Engineer: The target is the CS1 type fimbrial major subunit from Enterobacterales: MKKILSCSLLSAAMLTFASAHAVTKNITVTASIDPTVDITLADGTVLPDTIAMQYVVGSGLGTVSKDVKLWSNSTTADLNVALASSPELSASTTTTTIPLTVTLNGTALSTTKSTLSYATYFPNGITNGSITIPLAISQTTKGVVSTAGEYSGTVSLILSQATSS

The starting antibody Fv is: VH: QVQLVESGGGVVQPGRSLRLSCAASGFTFSKYFMHWVRQAPGKGLEWVAVIAFNGILQYYADSVKGRFTISRDNSKNTLYLQMNSLRAEDTAVYYCARFSGGDGSSGSGGFIWGQGTMVTVSS VL: DIQMTQSPSTLSASVGDRVTITCRASQSVSNYLAWYQQKPGKAPKLLIYKASNLQSGVPLRFSGSGSGTEFTLTISSLQPDDFATYYCQQDYGPITFGQGTKVEIK

Computed backbone of the complex, before any changes:
């Protein structure tokens, strides 16, 4: 009997190796602090409290991207965005960390603020937020995570209106 | 399963006030920006106002700015529209709307609508 | 504001016809375009979101296509339940709606 014609065996093996594997996960995304600005998913919902990054066997953590909108009550002010701290995943039982890169519309964020031009993000005014842009979280150096465990971290966004100084 | 139920419409004279309510169910109300959209009899759709999660950010169409106030009570899953200094041109069906995609998995989507409440402003 | 222009304004068709409604934006809205169906005395009902995604519970005879400034709603085989007014709506910028297309029985 031809087990070679059992192409389902090859398909099952490929699906098993291609299955996403979460090396999880408590990436708490927070956005604050200026009540005159906000960030949402593009559909007007709050950002998820928790985002899972899927582990891809042999590769490392997969990138997570969400379509978002920025909100402001100013018709002229640029926005500033920063991270409260350098984002990373850690496990409770080790000192090893997994550095993360957070980008907003392709711009890598850090603890140093980035200025988002009003004209670029609000070309049609403020009443339905900004244009839709990607917020992405990735492993800074793509690679296999050698220490098994449950990893978590916090990404804290700080949004504010830029002031002239 | 998402339900938005408007109430508080009626017939009023110009210059008077009305307060509309929208009872929300079937979703986590506090996780959504909420909208009002109106439609004059025999006319198209006109966006009126939006309010952010915590009620702090609010935006209005120019036609209602200064006269209408949008608000929400997240503990009661209720959206409100306070309409002051009503004019004949405010005569419309007022819809409560939640802006979201059909499957909720990505980002941008369209409105899910309530049934509407009729406001008639006439002498 | 981004103006949305639908064509035609009124369309007469028979059951079984293929119906095409066009929506044109005054500037690019990427794919942030929704289509609604509205019957007299009823609330609008979402058909298509993000230009081409079919809302849950909407019949497969409805489809959307396009990006940028030109979008199309297609009904592949018109049914009696489909005689209604159809609106497009963009949410790339401040929300605006097309003026509507009424689909009437021929």
């Amino acid at each position: 009997m031809k087990k070679i014609l059992s192409c389902s065996l090859l398909s099952a093996a490929m699906l098993t190796f291609a299955s996403a594997h979460a090396v999880t996960k408590n990436i708490t995304v927070t956005a604050s602090i200026d009540p005159t600005v906000d960030i949402t998913l593009a559909d007007g919902t709050v950002l998820p409290d928790t985002i899972a990054m899927q582990y891809v066997v042999g590769s490392g953590l997969g990138t997570v991207s969400k379509d978002v909108k920025l909100w402001s009550n100013s018709t002229t002010a640029d926005l500033n965005v920063a991270l409260a701290s350098s984002p990373e995943l850690s496990a409770s039982t080790t000192t090893t960390t997994i550095p993360l890169t957070v980008t907003l519309n392709g711009t890598a964020l850090s603890t140093t603020k980035s200025t988002l031009s009003y004209a670029t993000y609000f070309p049609n005014g403020i009443t339905n937020g900004s244009i839709t842009i990607p917020l992405a979280i990735s492993q800074t150096t793509k690679g296999v995570v050698s220490t098994a465990g449950e990893y978590s971290g916090t990404v804290s966004l700080i949004l504010s209106q830029a002031t002239s100084s | 399963q998402v339900q938005l139920v408007e109430s508080g419409g009626g017939v009023v004279q110009p210059g008077r006030s009305l307060r509309l309510s929208c009872a929300a169910s079937g979703f986590t109300f506090s996780k959504y920006f909420m909208h009002w959209v109106r439609q004059a009899p025999g006319k198209g759709l006109e966006w009126v106002a939006v309010i952010a999660f915590n009620g702090i950010l609010q935006y209005y169409a120019d036609s209602v700015k200064g006269r209408f106030t949008i608000s929400r009570d997240n503990s009661k899953n209720t959206l409100y529209l306070q309409m002051n200094s009503l004019r004949a041109e405010d005569t419309a069906v007022y819809y409560c709307a939640r802006f979201s995609g059909g499957d909720g998995s990505s980002g941008s989507g369209g409105f899910i609508w309530g049934q509407g409440t009729m406001v008639t402003v006439s002498s | 504001d981004i103006q949305m222009t639908q064509s035609p304004s009124t369309l007469s068709a028979s059951v079984g016809d293929r119906v095409t409604i066009t929506c044109r934006a005054s500037q690019s809205v990427s794919n942030y375009l929704a289509w609604y169906q509205q019957k007299p005395g009823k609330a609008p009902k979402l058909l298509i979101y993000k230009a081409s995604n079919l809302q849950s519970g909407v019949p497969l005879r409805f489809s959307g296509s396009g990006s940028g400034t030109e979008f199309t709603l297609t009904i592949s085989s018109l049914q009696p339940d489909d005689f209604a007014t159809y609106y497009c709506q963009q949410d790339y910028g401040p929300i605006t709606f097309g003026q509507g297309t009424k689909v009437e029985i021929k």

Analyst: All structures and binding effects discussed here are predicted by computation, not measured in a laboratory.

Engineer: Numbering each chain sequentially, is it correct to say that VH Leu57→Tyr outperforms the starting design?

Analyst: No, it is predicted to underperform by a wide margin. Leu57, in CDR-H2, rests against the target's Thr36, Val37, Trp71 and Asn73. With tyrosine there, no reliable pose emerges. The ring may be too bulky for that space, though there are no dependable new contacts to confirm it.

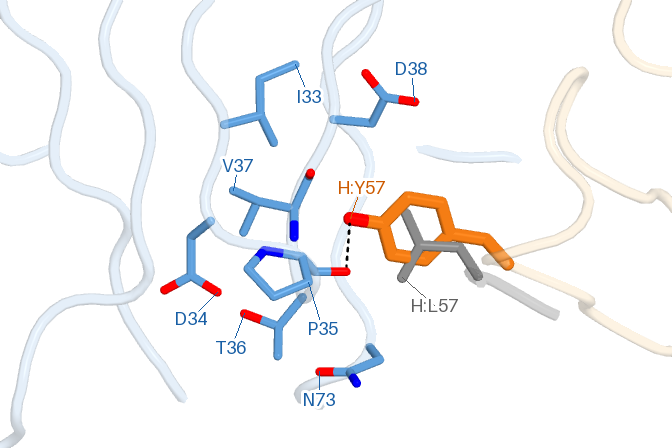
VH Leu57→Tyr near target Pro35, Thr36, Val37 and Asn73, with the old side chain gray, the new one orange and the target's residues blue. Each close-up shows one of several predicted models, with close polar atoms joined by dashes; a bond that most other predictions lack is treated as absent in the text.

Engineer: Is the VH Tyr59→Glu variant predicted to bind more strongly?

Analyst: No, its predicted binding is far weaker. This CDR-H2 tyrosine lies against the target's Trp71, Ser72, Ile126 and Thr127, and hydrogen-bonds to the Ser72 backbone. The glutamate variant cannot be placed with confidence. Trading a broad ring for a charge beside tryptophan and isoleucine probably costs valuable nonpolar packing.

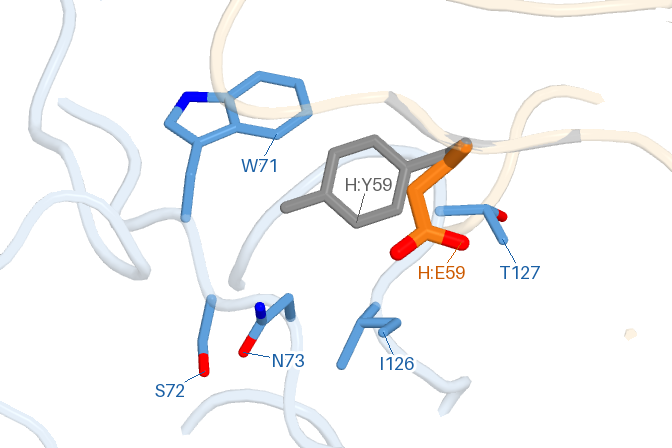
VH Tyr59→Glu, laid onto the earlier design's pose, with target Trp71, Ser72, Ile126 and Thr127.

Engineer: Is the interaction likely to be reinforced by VH Tyr59→Phe?

Analyst: Yes, the predicted gain is large, and this variant becomes the current lead. Phenylalanine gives up the hydrogen bond to target Ser72, but keeps the ring's packing partners and adds target Asn73. Together with the glutamate result, this suggests that the ring is what matters, and that the hydroxyl may cost more to bury than its bond repays.

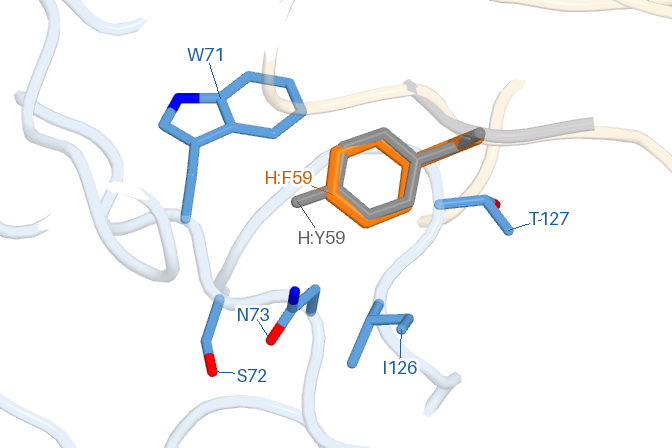
VH Tyr59→Phe among target Trp71, Ser72, Asn73, Ile126 and Thr127.

Engineer: With Phe59 in place, does VL Gly93→Asn outperform the current lead?

Analyst: No, it is predicted to fall far short. Gly93, in CDR-L3, hydrogen-bonds through its backbone to target Asn128. Asparagine bonds instead with the target's Asn124, Gly125 and Gly129, while VH Ser100 loses touch with target Asp43. The new bonds apparently don't make up for disturbing a close backbone fit that glycine allows.

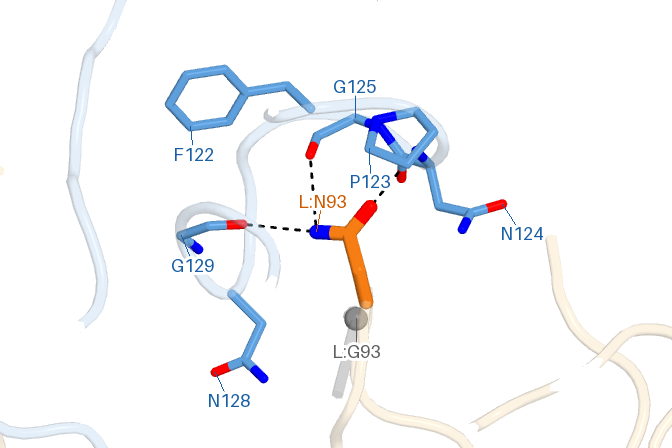
VL Gly93→Asn beside target Asn124, Gly125, Asn128 and Gly129.

Engineer: Is VH Gly107→Asp predicted to bind more strongly?

Analyst: No, modelled binding is comparable, so glycine stays. Its backbone, in CDR-H3, hydrogen-bonds to the backbone of target Asp43, whereas aspartate finds no lasting partner. VH Ser100 also leaves target Asp43, and VH Ser105 loses its backbone bond to target Lys66. These particular loop contacts therefore seem dispensable.

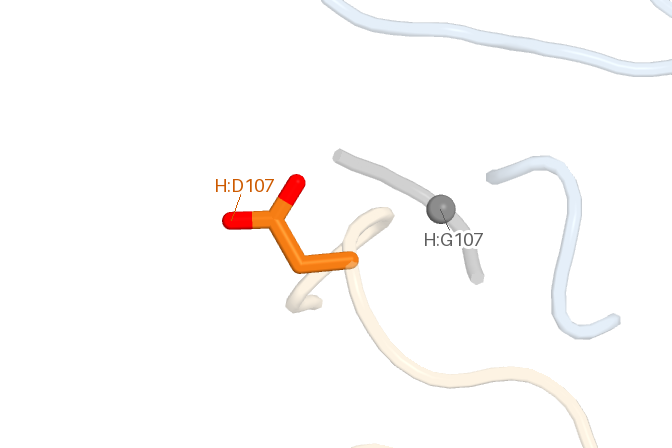
VH Gly107→Asp, with the old binder laid onto the new pose and no target residue near enough to draw.

Engineer: Is VH Leu57→Gln likely to reinforce the interaction?

Analyst: No, it is expected to undermine it severely. In the current lead, Leu57 meets the target's Thr36, Val37 and Asn73, and the glutamine variant has no trustworthy pose. Glutamine is close to leucine in size but polar, which suggests that this spot needs nonpolar character as well as a good fit.

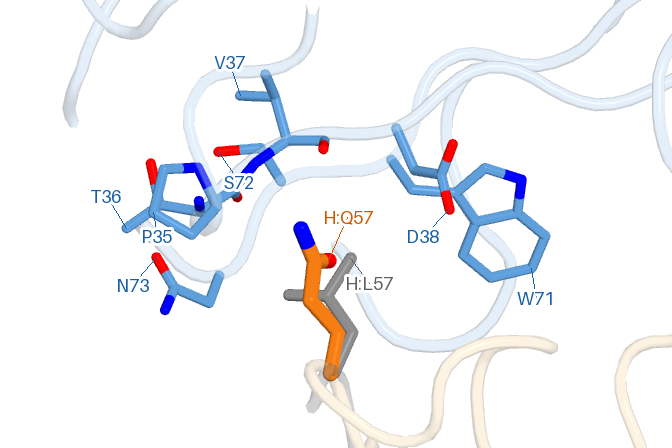
VH Leu57→Gln near target Thr36, Val37, Trp71 and Asn73.

Engineer: Would it be correct to say that VH Leu57→Gly beats the current lead?

Analyst: No, it is computed to do far worse. Glycine removes the side chain that touches target Thr36, Val37 and Asn73, and the binding arrangement again becomes uncertain. With a larger, a polar and a minimal replacement all faring poorly, a medium-sized hydrophobic side chain looks best suited here.

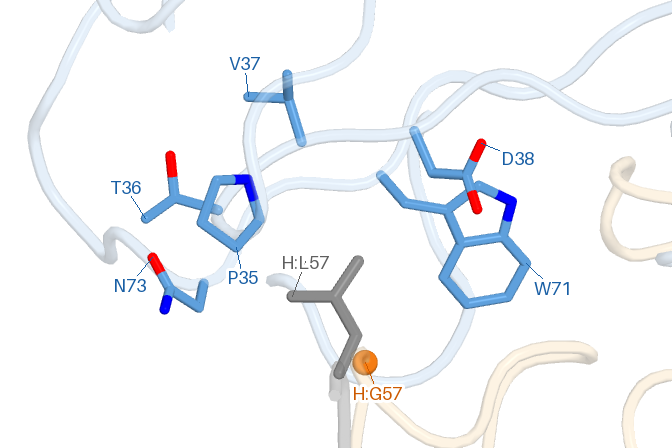
VH Leu57→Gly, laid onto the earlier design's pose, with target Thr36, Val37, Trp71 and Asn73.

Engineer: Is the VH Phe33→Lys variant predicted to bind more tightly?

Analyst: No, it is predicted to bind much more weakly. Phe33, in CDR-H1, sits against the target's Thr40 and Trp71 and shares a backbone hydrogen bond with its Gly44. Lysine still reaches Trp71 and forms a salt bridge with target Asp38, but loses Thr40 and Gly44. The charge pair seems a poor exchange for the ring's packing and the backbone bond.

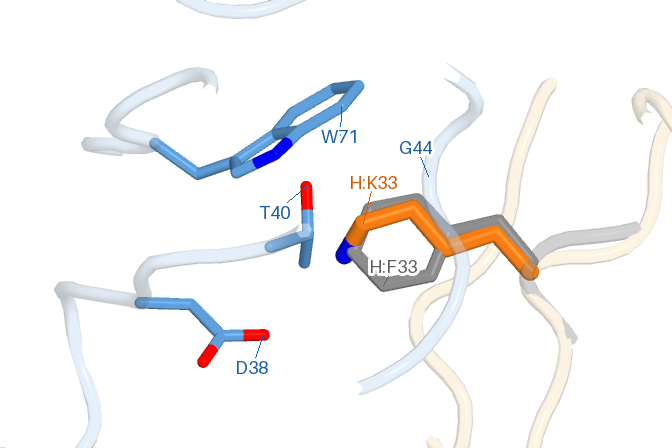
VH Phe33→Lys with target Asp38, Thr40, Gly44 and Trp71.

Engineer: Is the interaction likely to be strengthened by VL Ile95→Ala?

Analyst: No, the prediction is a large loss. Ile95, in CDR-L3, leans on target Asn128, and alanine keeps no stable contact. Other contacts shift too. VH Gly102 and Gly104 gain backbone bonds to target Asp43 and Lys66 as VH Ser100 and Ser105 let go of them, and VL Tyr92 loses its backbone bond to target Lys69. Isoleucine's bulk may help seat both loops.

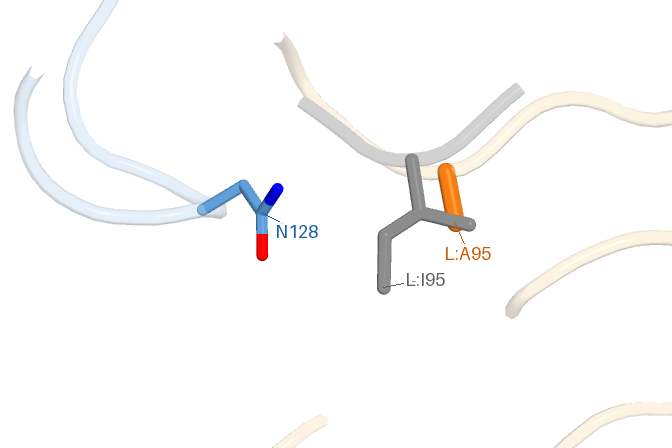
VL Ile95→Ala beside target Asn128.

Engineer: Does VH Ala52→Leu outperform the current lead?

Analyst: Yes, it is predicted to outperform it, so Leu52 is carried forward with Phe59. Alanine at this CDR-H2 position has no consistent contact with the target, while leucine reaches its Trp71. Covering more of that large ring probably explains the gain, which comes even though VH Ser100 and Ser105 lose their contacts with target Asp43 and Lys66.

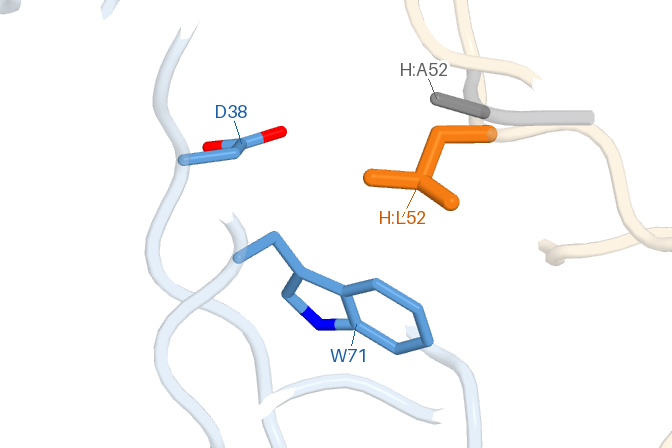
VH Ala52→Leu near target Asp38 and Trp71.

Engineer: On that background, is VL Gly93→Asp predicted to bind more strongly?

Analyst: No, computed binding is far weaker. Glycine makes its backbone bond to target Asn128, while the aspartate variant yields no dependable pose. As with asparagine, adding a side chain may crowd the target loop or alter the turn of CDR-L3. Charge alone would not explain both results.

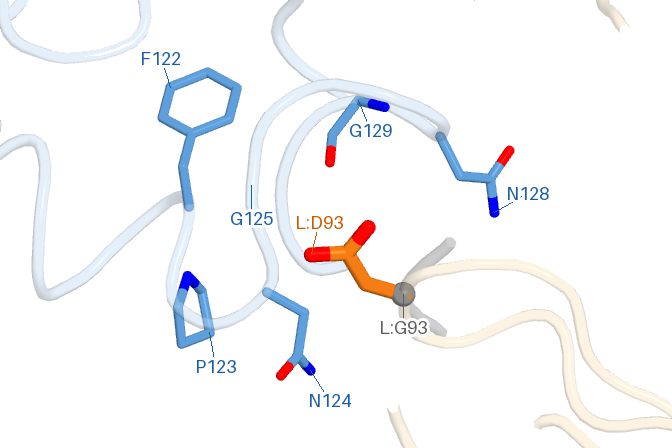
VL Gly93→Asp beside target Asn124, Gly125, Asn128 and Gly129.

Engineer: Is VH Phe99→His likely to reinforce the interaction?

Analyst: No, it is expected to leave it about as it is, and Phe99 stays. Either ring at this CDR-H3 position lies against the target's Asp43 and Gly44. A flat side chain seems sufficient, with no evident benefit from histidine's polarity.

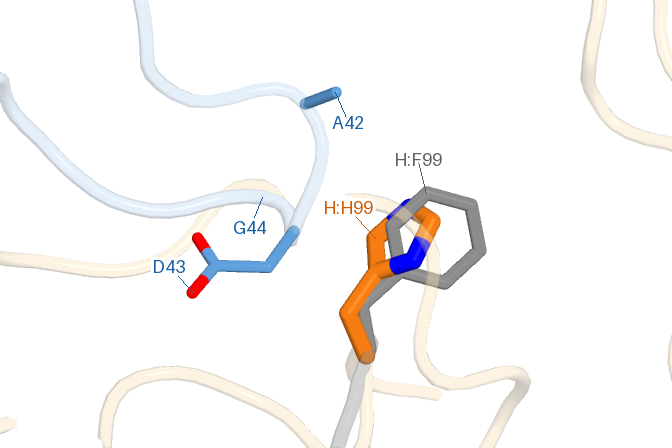
VH Phe99→His with target Ala42, Asp43 and Gly44.

Engineer: Is it correct to say that VH Phe53→Tyr outperforms the current lead?

Analyst: Correct, it is predicted to bind better, and Tyr53 joins the current lead. Phenylalanine here in CDR-H2 touches the target's Thr40, Thr45 and Val46. Tyrosine keeps Thr40 and Val46, gives up Thr45, and both touches and hydrogen-bonds to target Asp38. Unlike at VH position 59, a hydroxyl appears worthwhile, plausibly because a carboxylate is a strong acceptor.

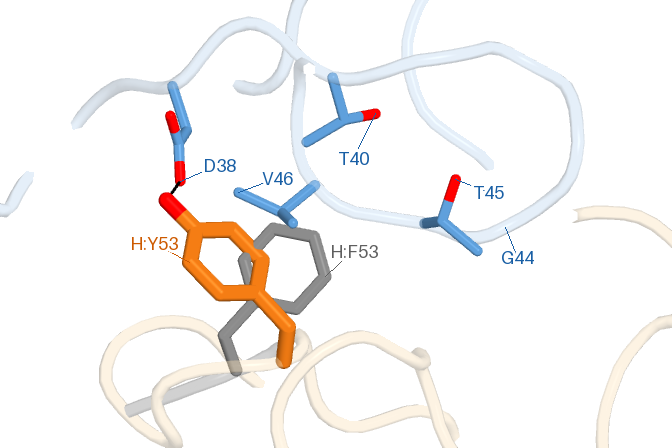
VH Phe53→Tyr among target Asp38, Thr40, Thr45 and Val46.

Engineer: Is the VH Ser108→Gly variant predicted to bind more strongly?

Analyst: No, predicted binding is similar, so serine is kept. Ser108, in CDR-H3, only grazes the target's Ala42 and Asp43, and glycine just brushes Asp43, so there is probably little to lose. The hydrogen bond from VL Gln27 to target Asn124 also disappears, without apparent cost.

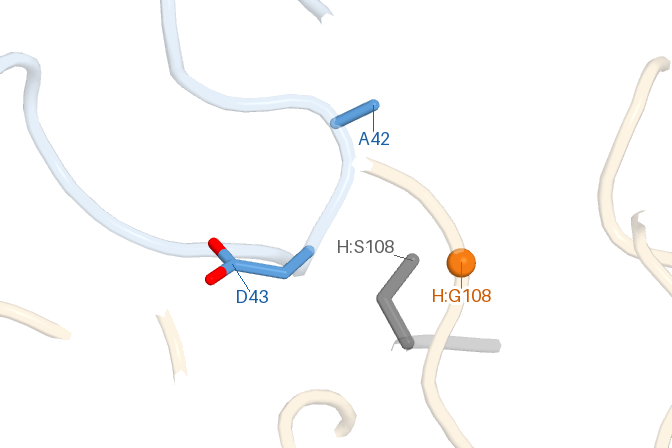
VH Ser108→Gly near target Ala42 and Asp43.

Engineer: Is the interaction likely to be reinforced by VL Tyr32→Asn?

Analyst: No, it is modelled as roughly unchanged, and the swap is not kept. This CDR-L1 tyrosine rests on target Thr132, which asparagine hardly reaches. VL Lys50 also loses its salt bridge to target Asp67, and VL Tyr92 its packing against target Ile131. The contacts don't explain why these losses matter so little.

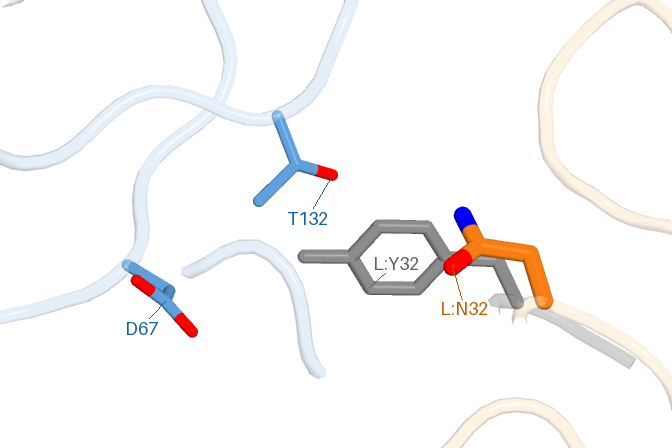
VL Tyr32→Asn with target Asp67 and Thr132.

Engineer: Which design is best overall?

Analyst: The one combining VH Ala52→Leu, Phe53→Tyr and Tyr59→Phe. It is predicted to bind far better than the start, with a confidently modelled interface. Its sequence is: VH: QVQLVESGGGVVQPGRSLRLSCAASGFTFSKYFMHWVRQAPGKGLEWVAVILYNGILQFYADSVKGRFTISRDNSKNTLYLQMNSLRAEDTAVYYCARFSGGDGSSGSGGFIWGQGTMVTVSS VL: DIQMTQSPSTLSASVGDRVTITCRASQSVSNYLAWYQQKPGKAPKLLIYKASNLQSGVPLRFSGSGSGTEFTLTISSLQPDDFATYYCQQDYGPITFGQGTKVEIK

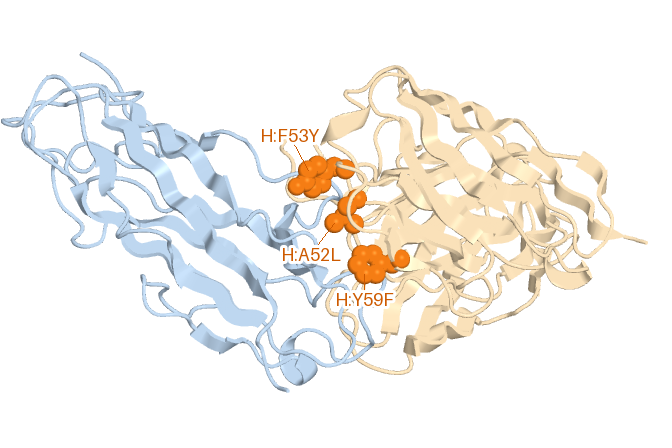
The whole final complex, with the target pale blue, the binder pale orange and the side chains of VH Leu52, Tyr53 and Phe59 as orange spheres.

Engineer: What does this target want from a binder?

Analyst: The predictions favor nonpolar side chains around target Trp71, with phenylalanine at VH 33 and 59 and leucine at VH 52. They also favor leucine at VH 57 against target Thr36 and Val37, and tyrosine at VH 53, where it can bond to target Asp38 while keeping a ring on the surface. At target Asn128, they favor glycine at VL 93 for its backbone bond and isoleucine at VL 95 for its bulk.

They argue against replacing the rings at VH 33 or 59 with charges, making VH 57 bulkier, polar or tiny, adding a side chain at VL 93, or trimming VL 95. VH 99, 107 and 108 and VL 32 tolerate the swaps tried, without gain. Overall, the predictions favor a new polar contact where it preserves most of the existing packing and backbone fit.